The starting design was a 126-residue nanobody set against a DUF2783 domain-containing protein from Nocardioides. Its CDR3 lay along the target's surface, and its other loops and framework filled out the interface. Nothing was assayed: all structures and all effects on binding are a model's predictions.

Target: MNTTTETSRGLSSAELDELYSLLSAGLTAAGDEQTSMVLARLALLLMHEVGDKERVHAAIQDALAPW

Starting nanobody: QVQLVESGGGLVQAGGSLRLSCAVSGRTSRILQMGWFRQAPGKEREFVATIIVLSGSTLYADSVKGRFTISRDTAKNMVFLQMNSLKIEDTALYYCAVRKLRSPYVEPGRILPDYWGQGTQVTVSS

The two are predicted to dock like this:
């Protein structure tokens, strides 16, 4: 099993920019009607990959918090 | 750091229109969300409108819904607020604001932007 430090990592600025571009282009190609569905699937896939209840719970609370 | 510079404020008669602009510069990677807040004299700063950078999804305060439109120009790192059918109660200092992607807050309540502009004054006269 991985150590705690191995379960925490972030994307570099370059990695994030590349992935933003990939997802943005994909959402544009899918169209506005499909955006909600794609993002919902992506959120669940990412929850699975994160694999940590407390981290996912905090992310959900943050995402739901109003401005 | 991120720097925000608003422009486009001014004096306008009730029923009129005004378009605010915000130029975003500096370390602009990881921007999650952009938006506008406003503060009238003697009142708390209040949310006006926001846009999620990735999806383009928008949300508006009830008081401005149908009258204001937020938009952005991705190529120029700019965000705009088109304000139509202005009312006297829209008079306020309008702030551009940005939230960057970071570790989630663990505290309950509203989540505030990370960076703020200096504001641009909008004054609506009768």
């Amino acid at each position: 099993m991985n150590t705690t430090t191995e379960t925490s990592r972030g994307l570099s600025s370059a990695e994030l920019d590349e992935l933003y571009s990939l997802l943005s282009a994909g959402l544009t190609a899918a169209g506005d009607e499909q955006t909600s569905m794609v993002l919902a699937r992506l959120a669940l896939l990412l929850m699975h990959e994160v694999g940590d209840k407390e981290r996912v719970h905090a992310a959900i609370q943050d995402a739901l918090a109003p401005w | 750091q991120v720097q925000l510079v608003e422009s486009g404020g001014g004096l306008v008669q009730a029923g009129g229109s005004l378009r605010l602009s915000c130029a975003v510069s500096g370390r602009t990677s990881r921007i999650l969300q952009m938006g506008w807040f406003r503060q009238a004299p003697g009142k708390e700063r209040e949310f006006v409108a926001t846009i999620i950078v990735l999806s383009g999804s928008t949300l508006y305060a009830d008081s401005v819904k149908g009258r204001f439109t937020i938009s952005r120009d991705t190529a120029k790192n700019m965000v705009f607020l088109q304000m139509n059918s202005l009312k006297i109660e829209d008079t306020a200092l309008y702030y551009c604001a940005v939230r960057k992607l970071r570790s989630p807050y663990v505290e309950p309540g509203r989540i505030l932007p990370d960076y703020w502009g200096q504001g641009t004054q909008v004054t609506v006269s009768s």

Numbering is sequential along each chain, without an antibody scheme. Binder residues Q33, F37, F47, T50, R99, R110 and P113 gathered around W67, the last residue of the target sequence. Binder R99 also formed a salt bridge with target D62, and P104 rested on A58, A59 and D62. Along another helical stretch, binder R30 and L101 touched target L16, while L54 met Y20, L23 and S24. Each variant was made from the best design so far, the incumbent, and compared with it.

The first variant, combining M34->V, R99->F and P104->M, came out far behind in the prediction. It had no reliable pose, so its contacts could not be read. Phenylalanine cannot reproduce the salt bridge from R99 to target D62, and methionine lacks the rigidity of P104, but neither loss could be singled out as the cause.

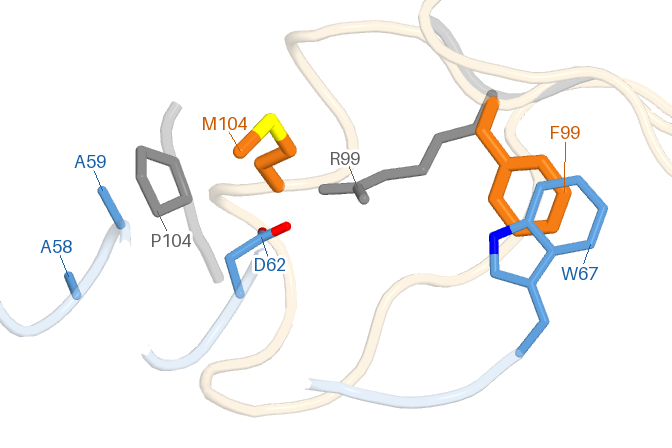
P104->M and R99->F, laid onto the earlier pose near target A58, A59, D62 and W67, with old side chains gray, new ones orange and target residues blue. Throughout, dashed lines are the polar contacts of just the one model drawn; the description keeps to bonds found in a majority of the models.

S55->F, in CDR2, was expected to reduce affinity. The serine had only grazed target T35 and L39, and with phenylalanine the complex could no longer be placed with confidence. A small polar residue may suit this loop position better than a bulky ring, even with a target leucine nearby.

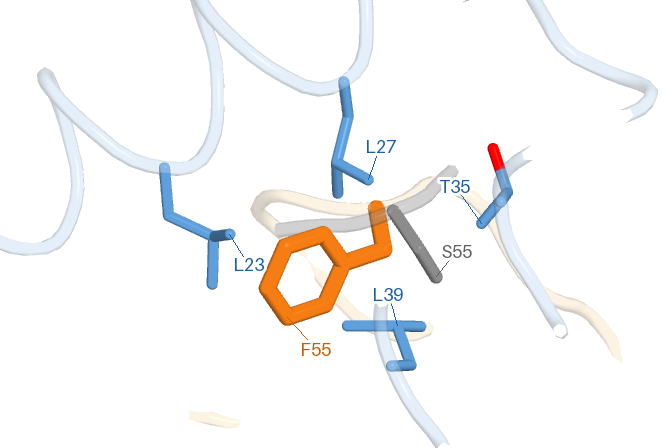
S55->F beside target L23, L27, T35 and L39.

Pairing G35->M with Y105->F put the design far behind in the prediction. Again no dependable pose emerged. Binder Y105 had hydrogen-bonded to target D62 through a backbone group, an interaction phenylalanine could in principle keep. G35 lay at the margin of target W67, where a long side chain might crowd the site, although the mutations were not separated.

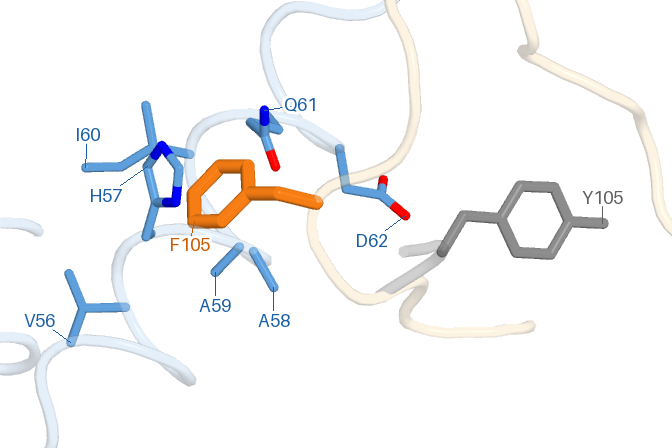
Y105->F, laid onto the earlier pose beside target residues V56 through D62.

V53->W, in CDR2, came out ahead in the prediction and became the incumbent. The valine had made no steady target contact, and the tryptophan only brushed target Y20, but the pose shifted. Binder R30 gained packing and a salt bridge with target D17, and I31 gained a backbone hydrogen bond to Y20. In exchange, Q33 lost its hydrogen bond to W67, and P104 left A58 and A59. The benefit seemed to come indirectly, through a reseating of the binder.

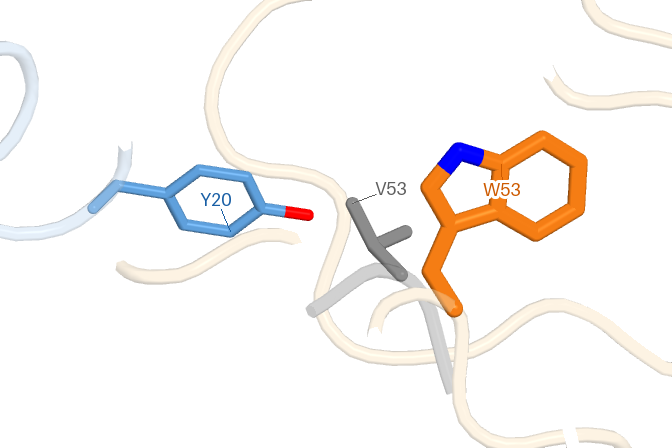
V53->W beside target Y20.

Three CDR3 mutations, R99->K, S103->P and D114->E, were together expected to enhance affinity, and all were carried forward. P103 gave up the serine's hydrogen bond to the backbone of target L11, but extended its packing from S12 to S13 and L16. Proline offers a compact nonpolar surface and may also have stiffened the loop. E114, one methylene longer than aspartate, reached target W67 to pack and hydrogen-bond. K99 stayed against W67 without the salt bridge to D62, while binder P108 and P113 lost contact with D62 and W67, respectively. The credit belonged to the set as a whole.

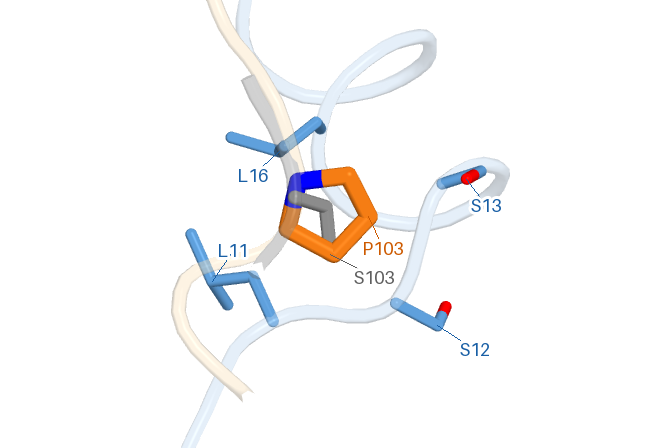
S103->P beside target L11, S12, S13 and L16.

With T50->I, V98->I and K99->H, the next variant fell far behind in the prediction. I50 and H99 still lay against target W67, and I98 remained peripheral. The losses were at neighbouring P66, whose backbone no longer hydrogen-bonded to binder Q33 and whose packing with F47 and L59 disappeared. Altered shapes around the tryptophan may have dislodged the adjoining proline.

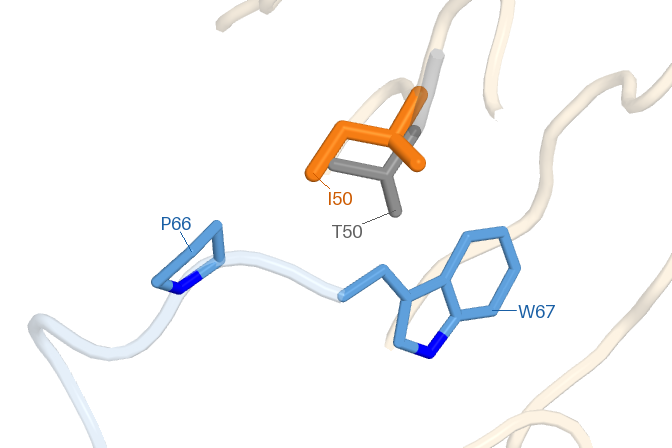
T50->I beside target P66 and W67.

L54->I with P104->R was expected to enhance affinity, and this pair produced a new incumbent. I54 kept the leucine's contacts with target Y20, L23 and S24 and added L27, suggesting that its different branching fitted this largely nonpolar helix face. P104 had by then been resting on target G10 and L11, and R104 instead made a backbone-to-backbone hydrogen bond with L11. Unlike proline, arginine has an amide hydrogen to donate, so its backbone may have mattered more than its charge. Neither mutation was tried alone.

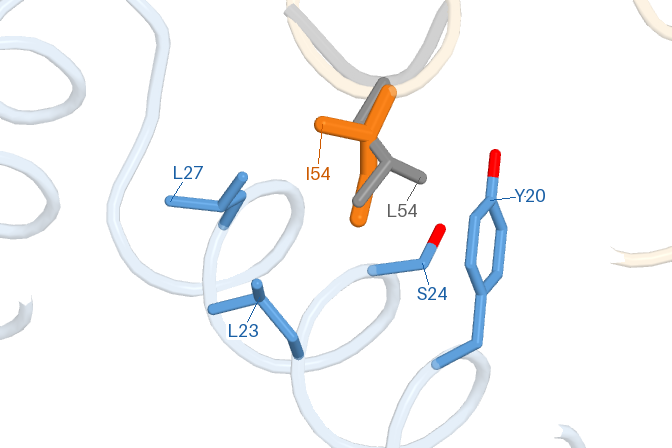
L54->I beside target Y20, L23, S24 and L27.

Y105->W left the prediction essentially level, and the tyrosine was retained. The larger ring lay on target S12 where the old one had lain on G10. Trading one small loop residue for another apparently offered little extra surface to bury.

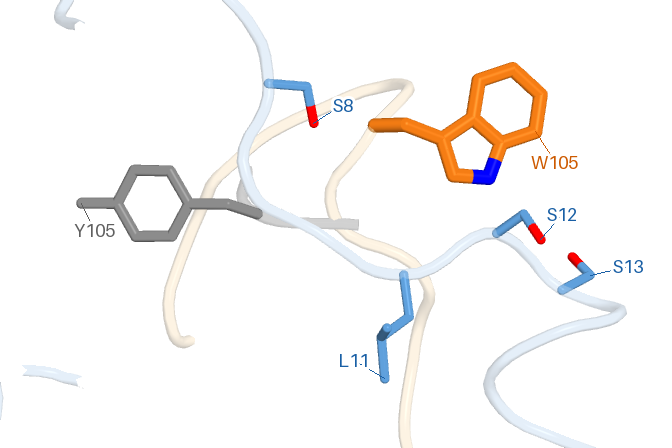
Y105->W beside target S8, L11, S12 and S13, with the old binder laid onto the new pose.

Restoring two starting residues, through K99->R and R104->P, was expected to reduce affinity. P104 touched target L11 but lost the backbone hydrogen bond. R99 packed against target W67 without the lysine's hydrogen bond to its backbone, and binder E114 no longer packed there. The result was consistent with a role for these hydrogen bonds, without showing which mattered more.

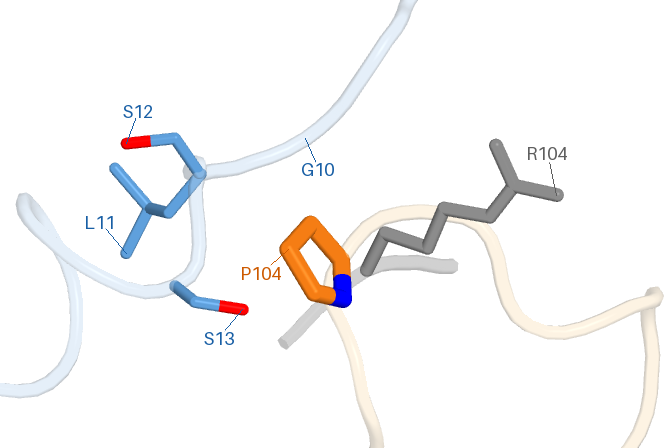
R104->P beside target G10, L11, S12 and S13.

The variant carrying G35->L and P103->I came out far behind in the prediction. L35 pressed on target W67, as binder F47, R110 and L112 now did, but Q33 and T50 lost the tryptophan and Q33 lost its hydrogen bond to P66. I103 held only target S13, whereas proline had also covered S12 and L16. New hydrophobic contacts evidently did not make up for the arrangement they replaced.

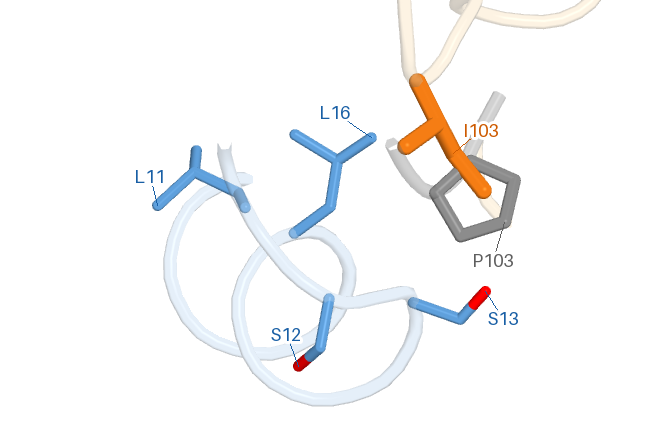
P103->I beside target L11, S12, S13 and L16.

A large reduction in affinity was expected from M34->V, G35->F and V98->F together. All three original residues had been at the fringe of target W67, and the variant yielded no trustworthy pose. Positions 34 and 98 lie where the loops join the nanobody's sheets, so disturbed internal packing was one possibility, and crowding by F35 was another.

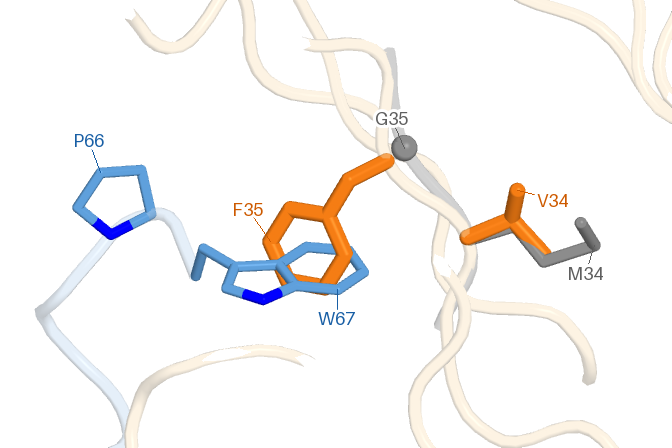
G35->F and M34->V, laid onto the earlier pose near target P66 and W67.

The conservative mutation Q33->N, in CDR1, came out behind in the prediction. Asparagine kept the packing against target W67 but lost the hydrogen bond to the backbone of P66. It carries the same amide on a chain one methylene shorter, so the likely problem was reach. Made alone, this mutation gave the most direct evidence for the value of that bond.

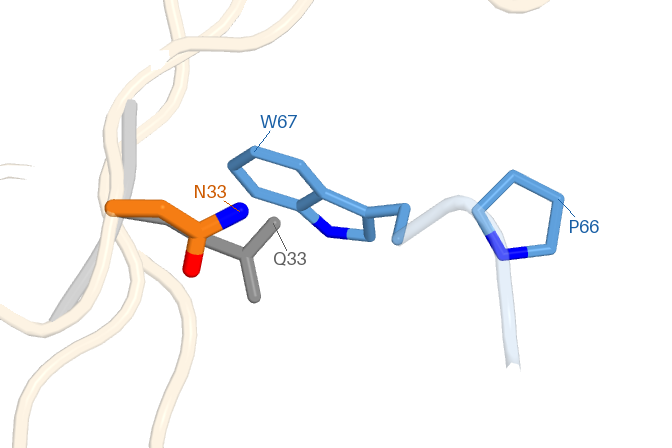
Q33->N beside target P66 and W67.

I54->L with S55->Y was expected to reduce affinity. The tyrosine settled against target T35 and L39, which serine had scarcely reached, while the leucine lost L27. Both changes echoed earlier results: leucine again covered less of the helix than isoleucine, and an aromatic residue at binder position 55 again accompanied a setback.

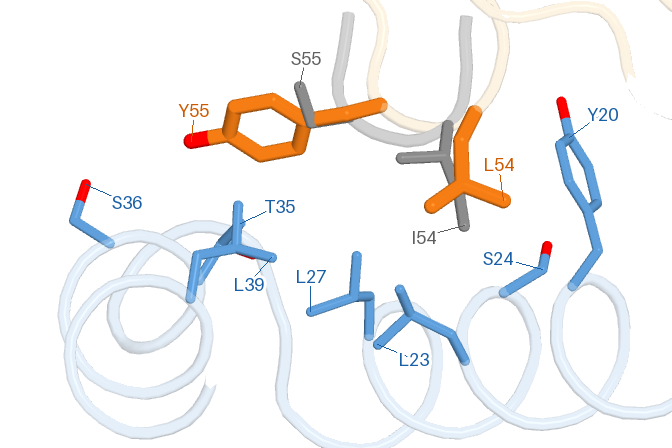
I54->L and S55->Y among target Y20, L23, S24, L27, T35, S36 and L39.

Combining R30->L, Q33->I and K99->W left the variant far behind in the prediction. Its pose was too uncertain to interpret. The original side chains had supplied the salt bridge to target D17 and hydrogen bonds to the backbones of P66 and W67. Replacing them all with hydrophobic residues plausibly removed the directional interactions that located the binder.

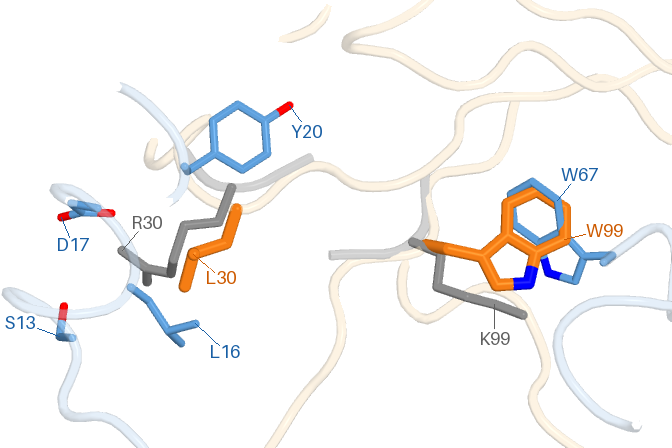
R30->L and K99->W, laid onto the earlier pose near target S13, L16, D17, Y20 and W67.

M34->K, K99->Y and Y105->L were expected to reduce affinity sharply. The pose moved, with K34 and Y99 making only glancing contact with target W67, and L105 leaving G10 for the edge of D62. Binder Q33, F47 and L59 all lost hold of target P66. A new hydrogen bond from binder S29 to D17, and packing of F47 on W67 and L101 on L16, did not compensate.

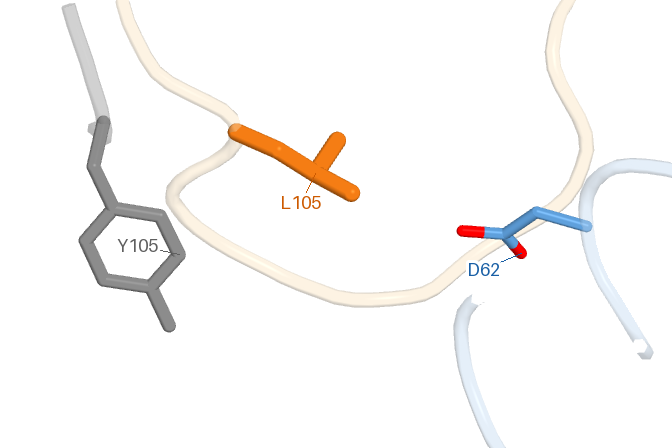
Y105->L near target D62, with the old binder laid onto the new pose.

For T50->W with P103->T, the prediction placed the variant far behind. T103 preserved the proline's contacts with target S12, S13 and L16, and W50 touched P66 as well as W67. However, binder Q33 lost its hydrogen bond to P66, and E114 lost its packing on W67. The large indole may have displaced these partners, though a more flexible CDR3 could also have contributed.

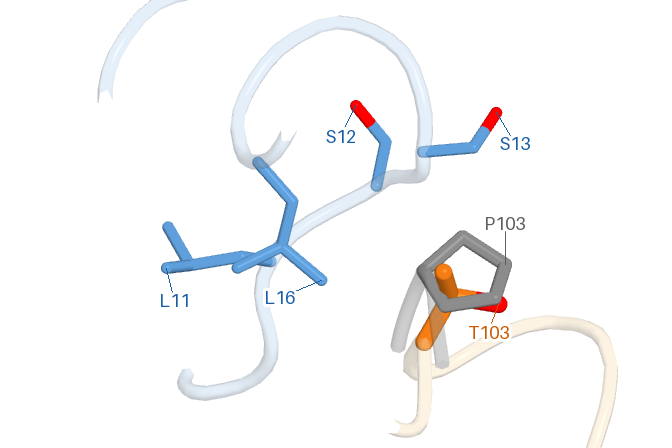
P103->T beside target L11, S12, S13 and L16.

K99->E with L101->I was expected to lower affinity greatly. Locally little seemed amiss, since E99 packed and hydrogen-bonded with target W67 and I101 still lay on Y20. Yet the pose shifted: binder F47 and P113 moved onto W67, and target P66 lost Q33, F47 and L59. Reversing the charge near binder E114 and the target's terminus may have been unfavorable, but its effect was not isolated.

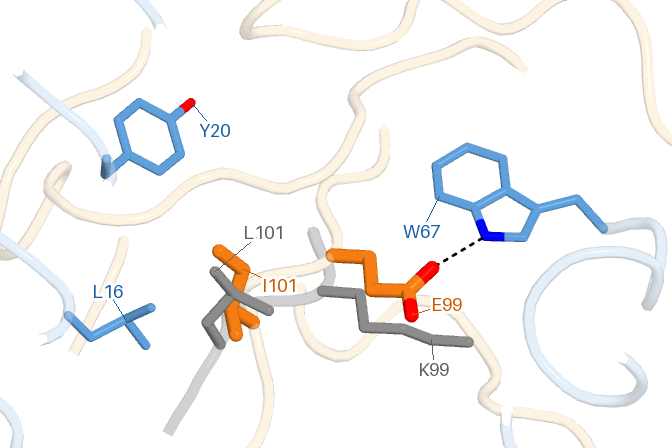
K99->E and L101->I near target L16, Y20 and W67.

The combination of S29->I, G35->Y and K99->R came out far behind in the prediction. I29 packed against target D17, Y35 met W67, and R99 left W67 to restore the salt bridge with D62. In the altered pose, binder F47, L59 and L112 contacted W67, while Q33 lost both P66 and W67, and F47 lost P66. As with leucine, filling position 35 appeared to rearrange the site around the tryptophan.

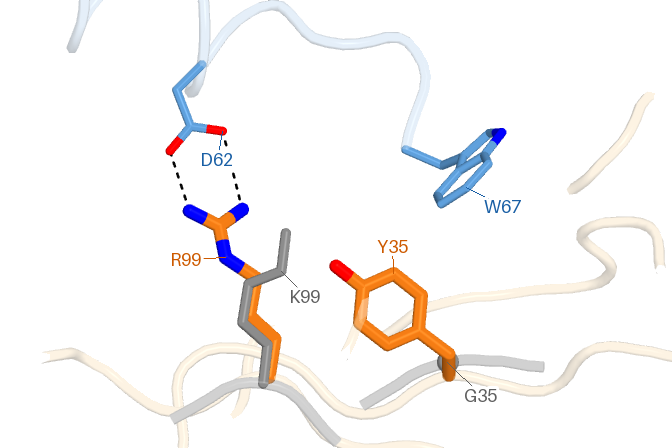
K99->R and G35->Y near target D62 and W67.

The best design overall carried V53->W, L54->I, R99->K, S103->P, P104->R and D114->E. It came out far ahead of the starting nanobody in the prediction, with a confidently modelled interface.

Final nanobody: QVQLVESGGGLVQAGGSLRLSCAVSGRTSRILQMGWFRQAPGKEREFVATIIWISGSTLYADSVKGRFTISRDTAKNMVFLQMNSLKIEDTALYYCAVKKLRPRYVEPGRILPEYWGQGTQVTVSS

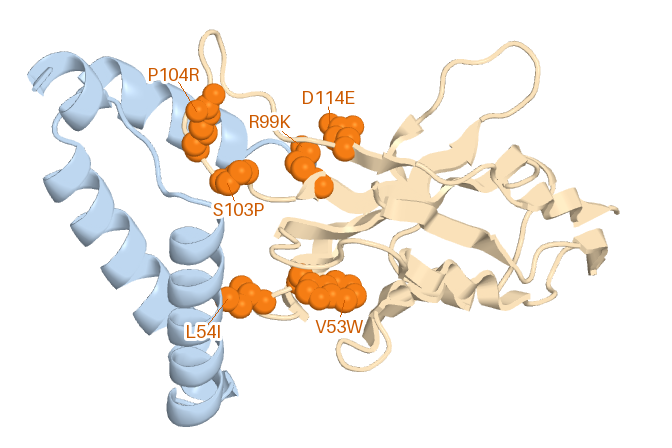
The whole final complex, with the target pale blue, the binder pale orange and side chains that differ from the start shown as orange spheres.

For this target, the predictions favor a close fit around P66 and W67 that combines packing with hydrogen bonds. In the best design, binder F37, T50 and A97 lined the tryptophan, F47 and L59 held the proline, and Q33, K99 and E114 supplied polar groups on side chains long enough to reach. Along the target helix from L16 to L27, the favored design offered a positive R30 for D17, the I31 backbone and L101 for Y20, and a branched hydrophobic I54 extending to L27, with a bulky W53 apparently helping to set the pose. At target G10 to L16, it placed a compact P103, a backbone able to hydrogen-bond at 104, and an aromatic residue at 105, where tyrosine and tryptophan served about equally. Binder R110 paired with target D62.

The predictions argue against shortening binder Q33 or putting an aromatic ring at 55. More tentatively, since these mutations always came with others, they discourage filling G35, enlarging T50, or replacing M34, V98, K99 or P103. Above all, they disfavor extra hydrophobic contact with target W67 when it costs the hold on P66.